Interviewer: The target is FeoA, a small protein involved in bacterial iron uptake: MSTVTVEQLLPGTSGIISSIQGEPAIRRRLMEMGVLPGSEITLMKWAPLGDPAECNIRGYKLSLRRAEAALITVEPKKGK

The starting antibody Fv is: VH: EVQLVESGGGLVKPGGSLKLSCAASGFTFSKFHMSWVRQTPEKRLEWVAMILPDGSETYYPDSVKGRFTISRDNAKNTLYLQMSSLRSEDTAMYYCAREKPAAAFDYWGQGTLVTVSA VL: DIQMTQSPASQSASLGESVTITCLASQTVGLNLAWYQQKPGKSPQLLIYAAELLKDGVPSRFSGSGSGTKFSFKISSLQAEDFVSYYCQQDLDWPFTFGGGTKLEIK

In silico complex, binder last:
Amino acid sequence: MSTVTVEQLLPGTSGIISSIQGEPAIRRRLMEMGVLPGSEITLMKWAPLGDPAECNIRGYKLSLRRAEAALITVEPKKGK
Amino acid sequence: EVQLVESGGGLVKPGGSLKLSCAASGFTFSKFHMSWVRQTPEKRLEWVAMILPDGSETYYPDSVKGRFTISRDNAKNTLYLQMSSLRSEDTAMYYCAREKPAAAFDYWGQGTLVTVSA
Amino acid sequence: DIQMTQSPASQSASLGESVTITCLASQTVGLNLAWYQQKPGKSPQLLIYAAELLKDGVPSRFSGSGSGTKFSFKISSLQAEDFVSYYCQQDLDWPFTFGGGTKLEIK
Repeated sequence: MSTVTVEQLLPGTSGIISSIQGEPAIRRRLMEMGVLPGSEITLMKWAPLGDPAECNIRGYKLSLRRAEAALITVEPKKGK
Repeated sequence: EVQLVESGGGLVKPGGSLKLSCAASGFTFSKFHMSWVRQTPEKRLEWVAMILPDGSETYYPDSVKGRFTISRDNAKNTLYLQMSSLRSEDTAMYYCAREKPAAAFDYWGQGTLVTVSA
Repeated sequence: DIQMTQSPASQSASLGESVTITCLASQTVGLNLAWYQQKPGKSPQLLIYAAELLKDGVPSRFSGSGSGTKFSFKISSLQAEDFVSYYCQQDLDWPFTFGGGTKLEIK
């Protein structure tokens, strides 16, 4: 098993989204923000207080709380 | 509310050039990916160009790469498409379209017609 | 490039019936699939994004389903204004590509 969550990515690294966990309302919100299976997401950095994270999907910046980032499973990309 | 208004279409001969404009209003233009999408006389839809919110990157299909240039002026809320070396197969209605994450093209203009004919 | 194969190209139906339109992608797009409606003389209008999510203001008789390479779009209880054209589109990767369209005609 080589999948991790967005929360588990090292800052500056990317993954290909494989699934989104959580209750339907949270899943829908994440999908509306562009978090979709098949898309690449990059974890840019965590805010100074450790939450939220700044992420990027195809040039769109999005802010994810740690709890939200933990719901998104990815296949990590090498060397990104 | 959200409005996209295209202009600059017209009749040109093969090998000619045109510059299309799209005036945007009702949203923060500089936060969105913008695209040009065309519809041929046969009603086929073809994406032809996309530009990032800050203008730093542009993307094109092979059919127009090297001939079309998308650009934007965020201070004027305006999107552009410079077309050159036009061919008869470029004849289409050209639409300005806004992209949002996950939502492809959520707003389209009414289009501007480009006809390329000898 | 990701090819989108949309079927049928045209479909006849009566008011109150249901219809289903299919799109096949040549490779997986995950949930990166949209459906558009186009009335004669008008630009396309987004109905469904992320394969299954309705744009705000779109009637609930429209629905989408599927993932990966096979997607369905359904209209339940057809209204007179629904007899127009429909297109699917993948938005996973450039070039973004559309299905060939389906014209829905009243019997």

How does it sit?

Designer: Every structure and outcome here is computed, not measured. Numbering is sequential along each chain; H: and L: mark the heavy and light chains, and unprefixed residues are FeoA's. The light chain covers a helix bearing Arg27, Arg28, Met31 and Glu32, plus the stretch from Leu36 to Ser39. The heavy chain mainly meets Arg58 and Tyr60.

Interviewer: What does L:A50W do?

Designer: It is predicted to be strongly deleterious. L:Ala50, in CDR-L2, packs against Leu36, but with tryptophan no reliable binding arrangement emerges. There is probably no room for the rings.

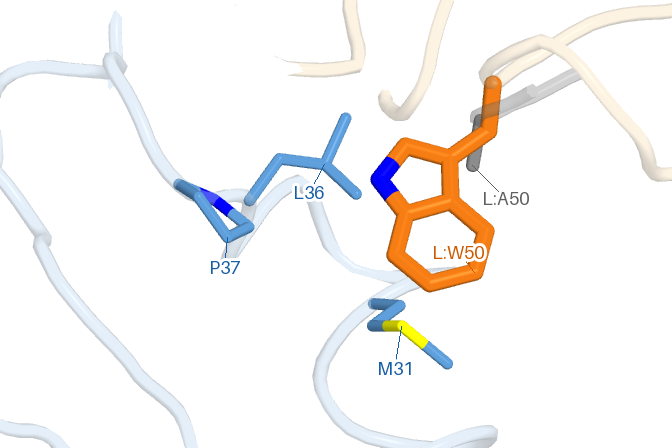
L:A50W near Met31, Leu36 and Pro37, with the old side chain gray, the new one orange and target residues blue. Throughout, dashed lines are the polar contacts of just the one model drawn; the discussion ignores those that don't recur across predictions.

Interviewer: And L:L53M, in the same loop?

Designer: That is predicted to be neutral. Methionine lies against Arg28 and Met31 as leucine does, suggesting either greasy side chain serves. The starting design remains the incumbent, our best so far.

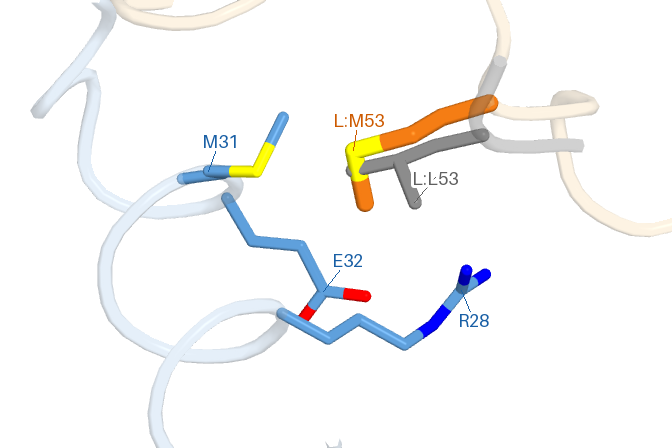
L:L53M beside Arg28, Met31 and Glu32.

Interviewer: What about L:A50Y with L:L53R?

Designer: This variant is expected to be a much weaker binder, and its placement is uncertain. Another ring at L:50 may crowd Leu36, while arginine brings positive charge toward Arg28. Their effects cannot be separated.

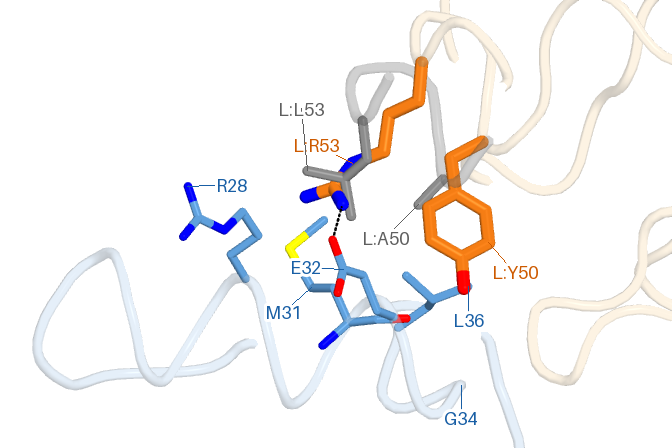
L:A50Y and L:L53R near Arg28, Met31, Glu32 and Leu36.

Interviewer: How does L:G30W fare in CDR-L1?

Designer: It comes out behind in the prediction. Glycine only grazes Pro37, whereas tryptophan presses against Pro37 and Gly38. However, L:Leu31 loses its backbone hydrogen bond with Pro37, L:Asn32 its bond to Ser39, and L:Glu52 its salt bridge with Arg27. The bulk seems to disturb the loop's seating.

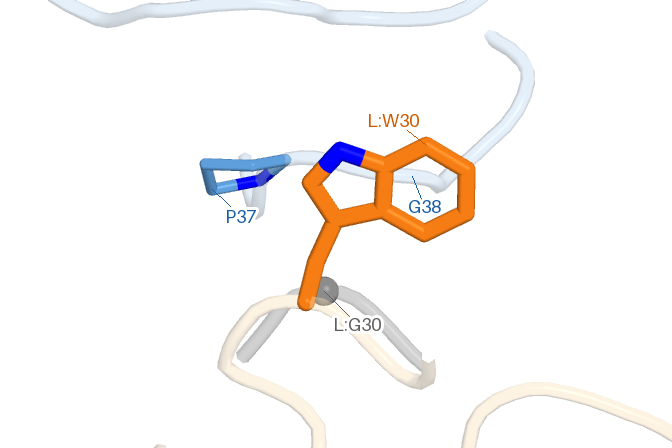
L:G30W beside Pro37 and Gly38.

Interviewer: And L:L53I?

Designer: Predicted binding is essentially unchanged. Isoleucine keeps the packing on Arg28 and Met31. L:Tyr49 gains a hydrogen bond to Glu32 while L:Glu52 loses its salt bridge, perhaps an even trade.

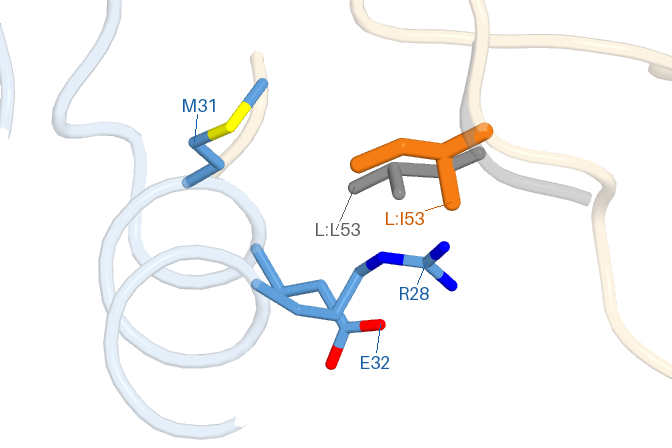
L:L53I beside Arg28, Met31 and Glu32.

Interviewer: What happens with L:D91T in CDR-L3?

Designer: It is predicted to bind more tightly and becomes the incumbent. Aspartate makes a backbone hydrogen bond to Arg58, while threonine only brushes it, and the salt bridge between H:Glu99 and Arg58 disappears. Those contacts do not explain the gain.

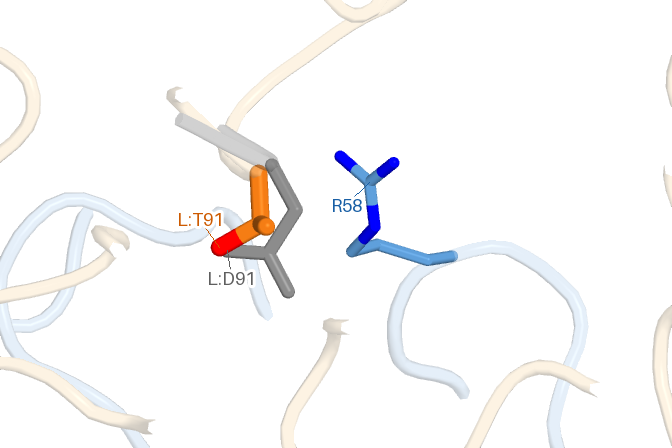
L:D91T beside Arg58.

Interviewer: Does H:F32Y in CDR-H1 change anything?

Designer: The mutation is predicted to be neutral, so it is not kept. Both rings sit at the fringe of Tyr60, and the added hydroxyl finds no target partner. Elsewhere, L:Thr91 gains a backbone hydrogen bond to Arg58.

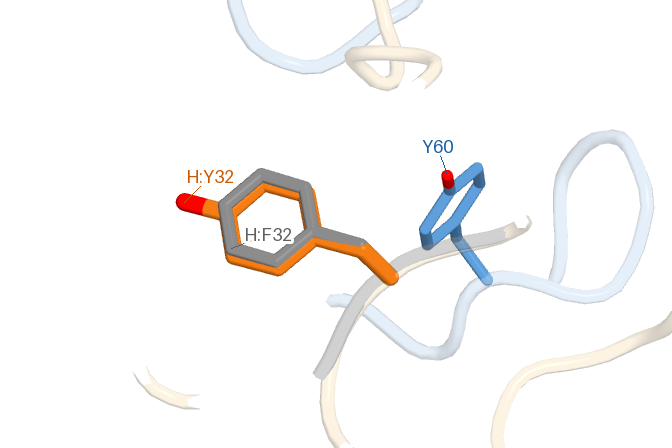
H:F32Y near Tyr60.

Interviewer: What about H:E99W together with L:L92D?

Designer: The pair is predicted to destabilize the complex severely. In CDR-H3, tryptophan keeps glutamate's backbone hydrogen bond to Tyr60 and adds packing there. L:Leu92 only skims Gly38, Ser39 and Arg58, while aspartate forms a salt bridge and backbone hydrogen bond with Arg58. These attractive contacts leave the loss unexplained, and either mutation could be responsible.

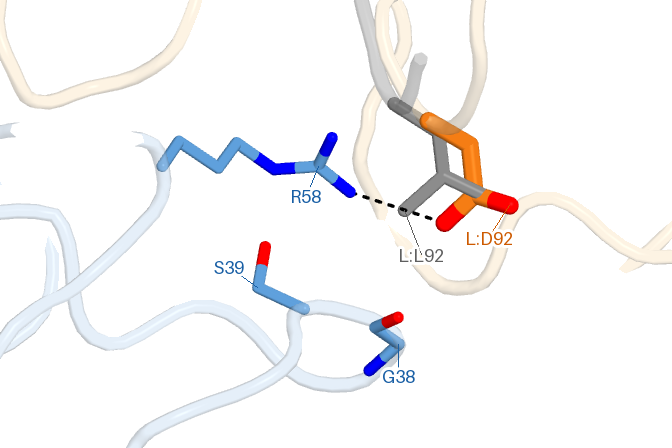
L:L92D near Gly38, Ser39 and Arg58.

Interviewer: And H:E99M alone?

Designer: Expect a weaker binder. The backbone hydrogen bond to Tyr60 survives, so the cost presumably lies in the side chain. Glutamate's charge may suit the surroundings of Arg58 even without a steady salt bridge, and tryptophan removes that charge too.

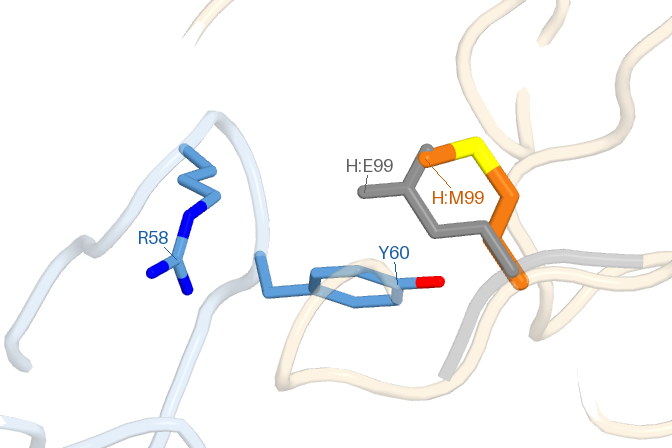
H:E99M near Arg58 and Tyr60.

Interviewer: What does H:A103G do, further along CDR-H3?

Designer: It is predicted to stabilize the complex and joins L:D91T in the incumbent. Alanine has no consistent target contact and glycine scarcely reaches Arg58, but H:Lys100 gains a salt bridge with Glu32. Glycine may let the loop settle differently.

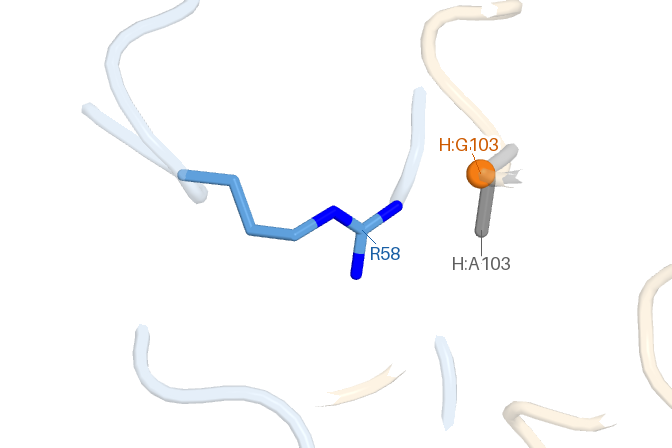
H:A103G near Arg58.

Interviewer: How about H:P53Y with L:L54R?

Designer: This variant comes out ahead in the prediction, and both mutations carry forward. In CDR-H2, proline makes no lasting target contact, whereas tyrosine packs against Tyr60. L:54 stays at the edge of Arg28 as leucine or arginine. The aromatic contact is a plausible cause, but neither mutation is isolated.

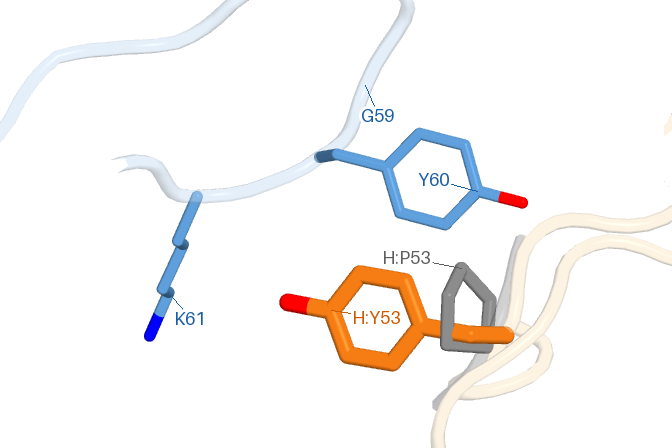
H:P53Y near Gly59, Tyr60 and Lys61.

Interviewer: And H:F32N with L:G30L?

Designer: Together they are predicted to bind more weakly. H:32 remains marginal to Tyr60. Leucine adds packing on Pro37, and other contacts appear at Tyr60 and Arg28, but L:Asn32 comes off Leu36. The hydrogen bonds from L:Leu31 to Pro37 and L:Asn32 to Ser39 vanish, as with L:G30W. That echo suggests bulk at L:30, though H:F32N may contribute.

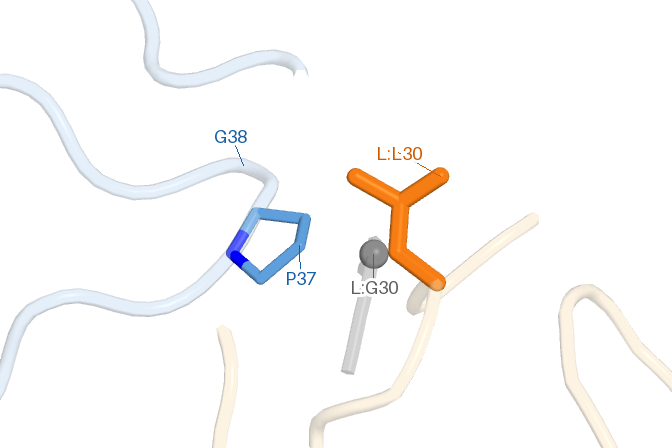
L:G30L beside Pro37 and Gly38.

Interviewer: What of L:A50D with L:L92W?

Designer: They are predicted to be highly deleterious, leaving no trustworthy docked structure. Aspartate would put a charge against hydrophobic Leu36, and tryptophan might crowd Gly38, Ser39 and Arg58, which leucine only skirts. Either could be the cause.

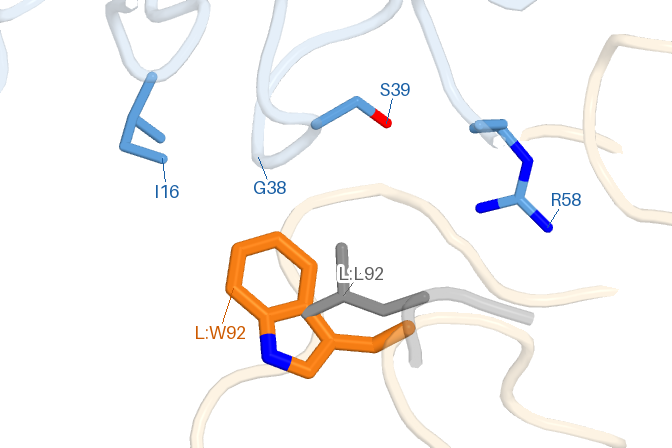
L:L92W near Ile16, Gly38, Ser39 and Arg58.

Interviewer: And H:A102T with L:V29I?

Designer: The prediction puts this variant level with the incumbent, which stays. Threonine keeps alanine's contact with Glu32 and also reaches Leu36. Isoleucine, like valine, hardly meets Pro37. These modest enlargements appear tolerated together.

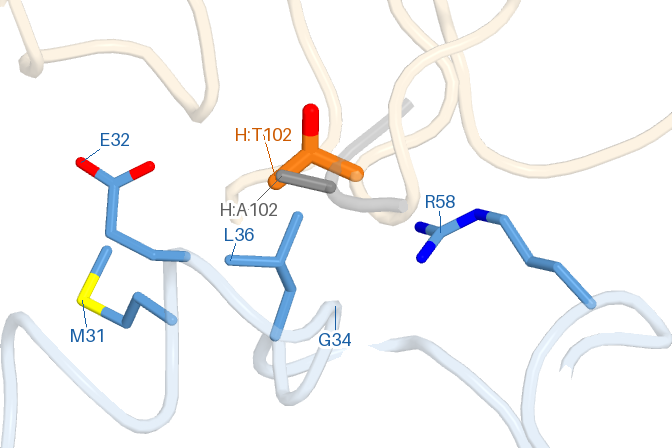
H:A102T near Met31, Glu32, Leu36 and Arg58.

Interviewer: What about H:G103L with L:T91D, restoring the aspartate?

Designer: The combination is predicted to be neutral and is not adopted. Leucine goes well beyond glycine, packing against Glu32, Gly34 and Leu36 and making a backbone hydrogen bond to Arg58. L:91 keeps its own backbone bond there. Contacts around Tyr60 rearrange, H:Ala102 leaves Glu32, and L:Asn32 loses a bond to Arg58. Leucine's packing might offset a cost from aspartate, but the pair cannot establish that.

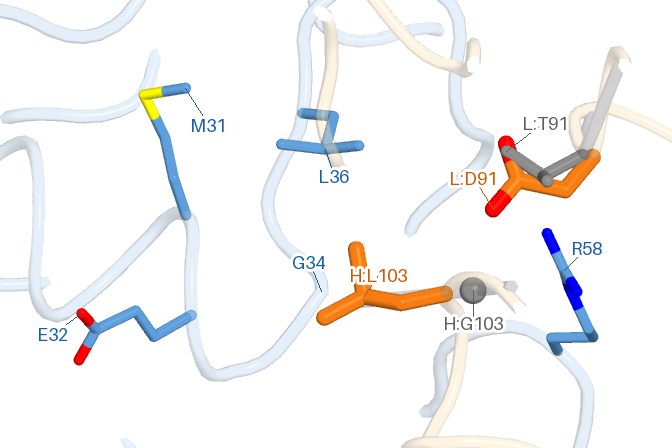
H:G103L and L:T91D near Glu32, Gly34, Leu36 and Arg58.

Interviewer: And H:H33V with L:A50H?

Designer: A far weaker binder is expected, with no dependable fit to FeoA. H:His33 hydrogen-bonds to the backbone of Arg58 and packs on Gly59 and Tyr60; valine's side chain cannot make that bond. Histidine at L:50 again puts a ring beside Leu36, which might suffice to explain the loss.

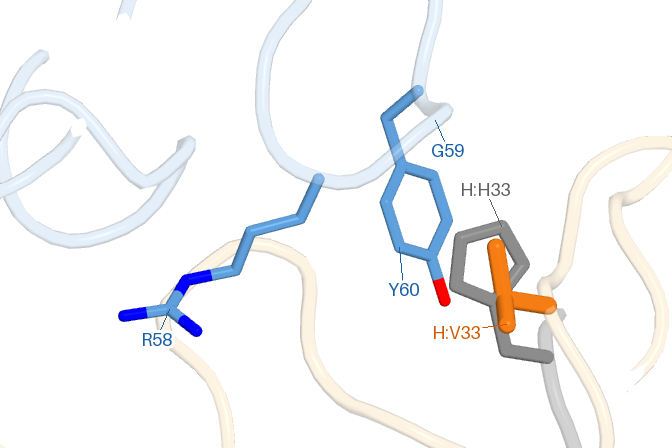
H:H33V near Arg58, Gly59 and Tyr60.

Interviewer: Which design is best overall?

Designer: The one carrying L:D91T, H:A103G, H:P53Y and L:L54R. It is predicted to bind much more tightly than the start, with a confidently modelled interface.

Its sequence is: VH: EVQLVESGGGLVKPGGSLKLSCAASGFTFSKFHMSWVRQTPEKRLEWVAMILYDGSETYYPDSVKGRFTISRDNAKNTLYLQMSSLRSEDTAMYYCAREKPAGAFDYWGQGTLVTVSA VL: DIQMTQSPASQSASLGESVTITCLASQTVGLNLAWYQQKPGKSPQLLIYAAELRKDGVPSRFSGSGSGTKFSFKISSLQAEDFVSYYCQQTLDWPFTFGGGTKLEIK

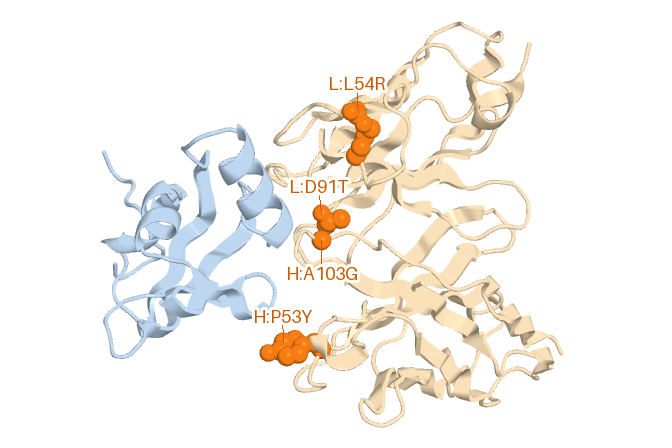
The final complex, with FeoA pale blue, the binder pale orange and side chains that differ from the start as orange spheres.

Interviewer: So what does FeoA want from a binder?

Designer: Around Leu36 to Ser39, the predictions favor small residues and close hydrogen bonding: alanine at L:50, glycine at L:30, the L:Leu31 backbone against Pro37, and L:Asn32 bonding to Pro37, Ser39 and Arg58. Along the helix, they favor leucine, isoleucine or methionine at L:53 against Met31. L:Glu52 pairs with Arg27, and L:Tyr49 and H:Ala102 meet Glu32.

Around Arg58 and Tyr60, the favored design has histidine at H:33, glutamate at H:99, threonine at L:91 and tyrosine at H:53, the last supported only alongside L:Arg54. Glycine beats alanine at H:103, although leucine is accommodated in one pairing.

The predictions argue against bulk at L:50 or L:30 and against replacing H:Glu99 with a hydrophobic residue. Extra contacts alone are a poor guide, especially when they cost the hydrogen bonds that seat CDR-L1.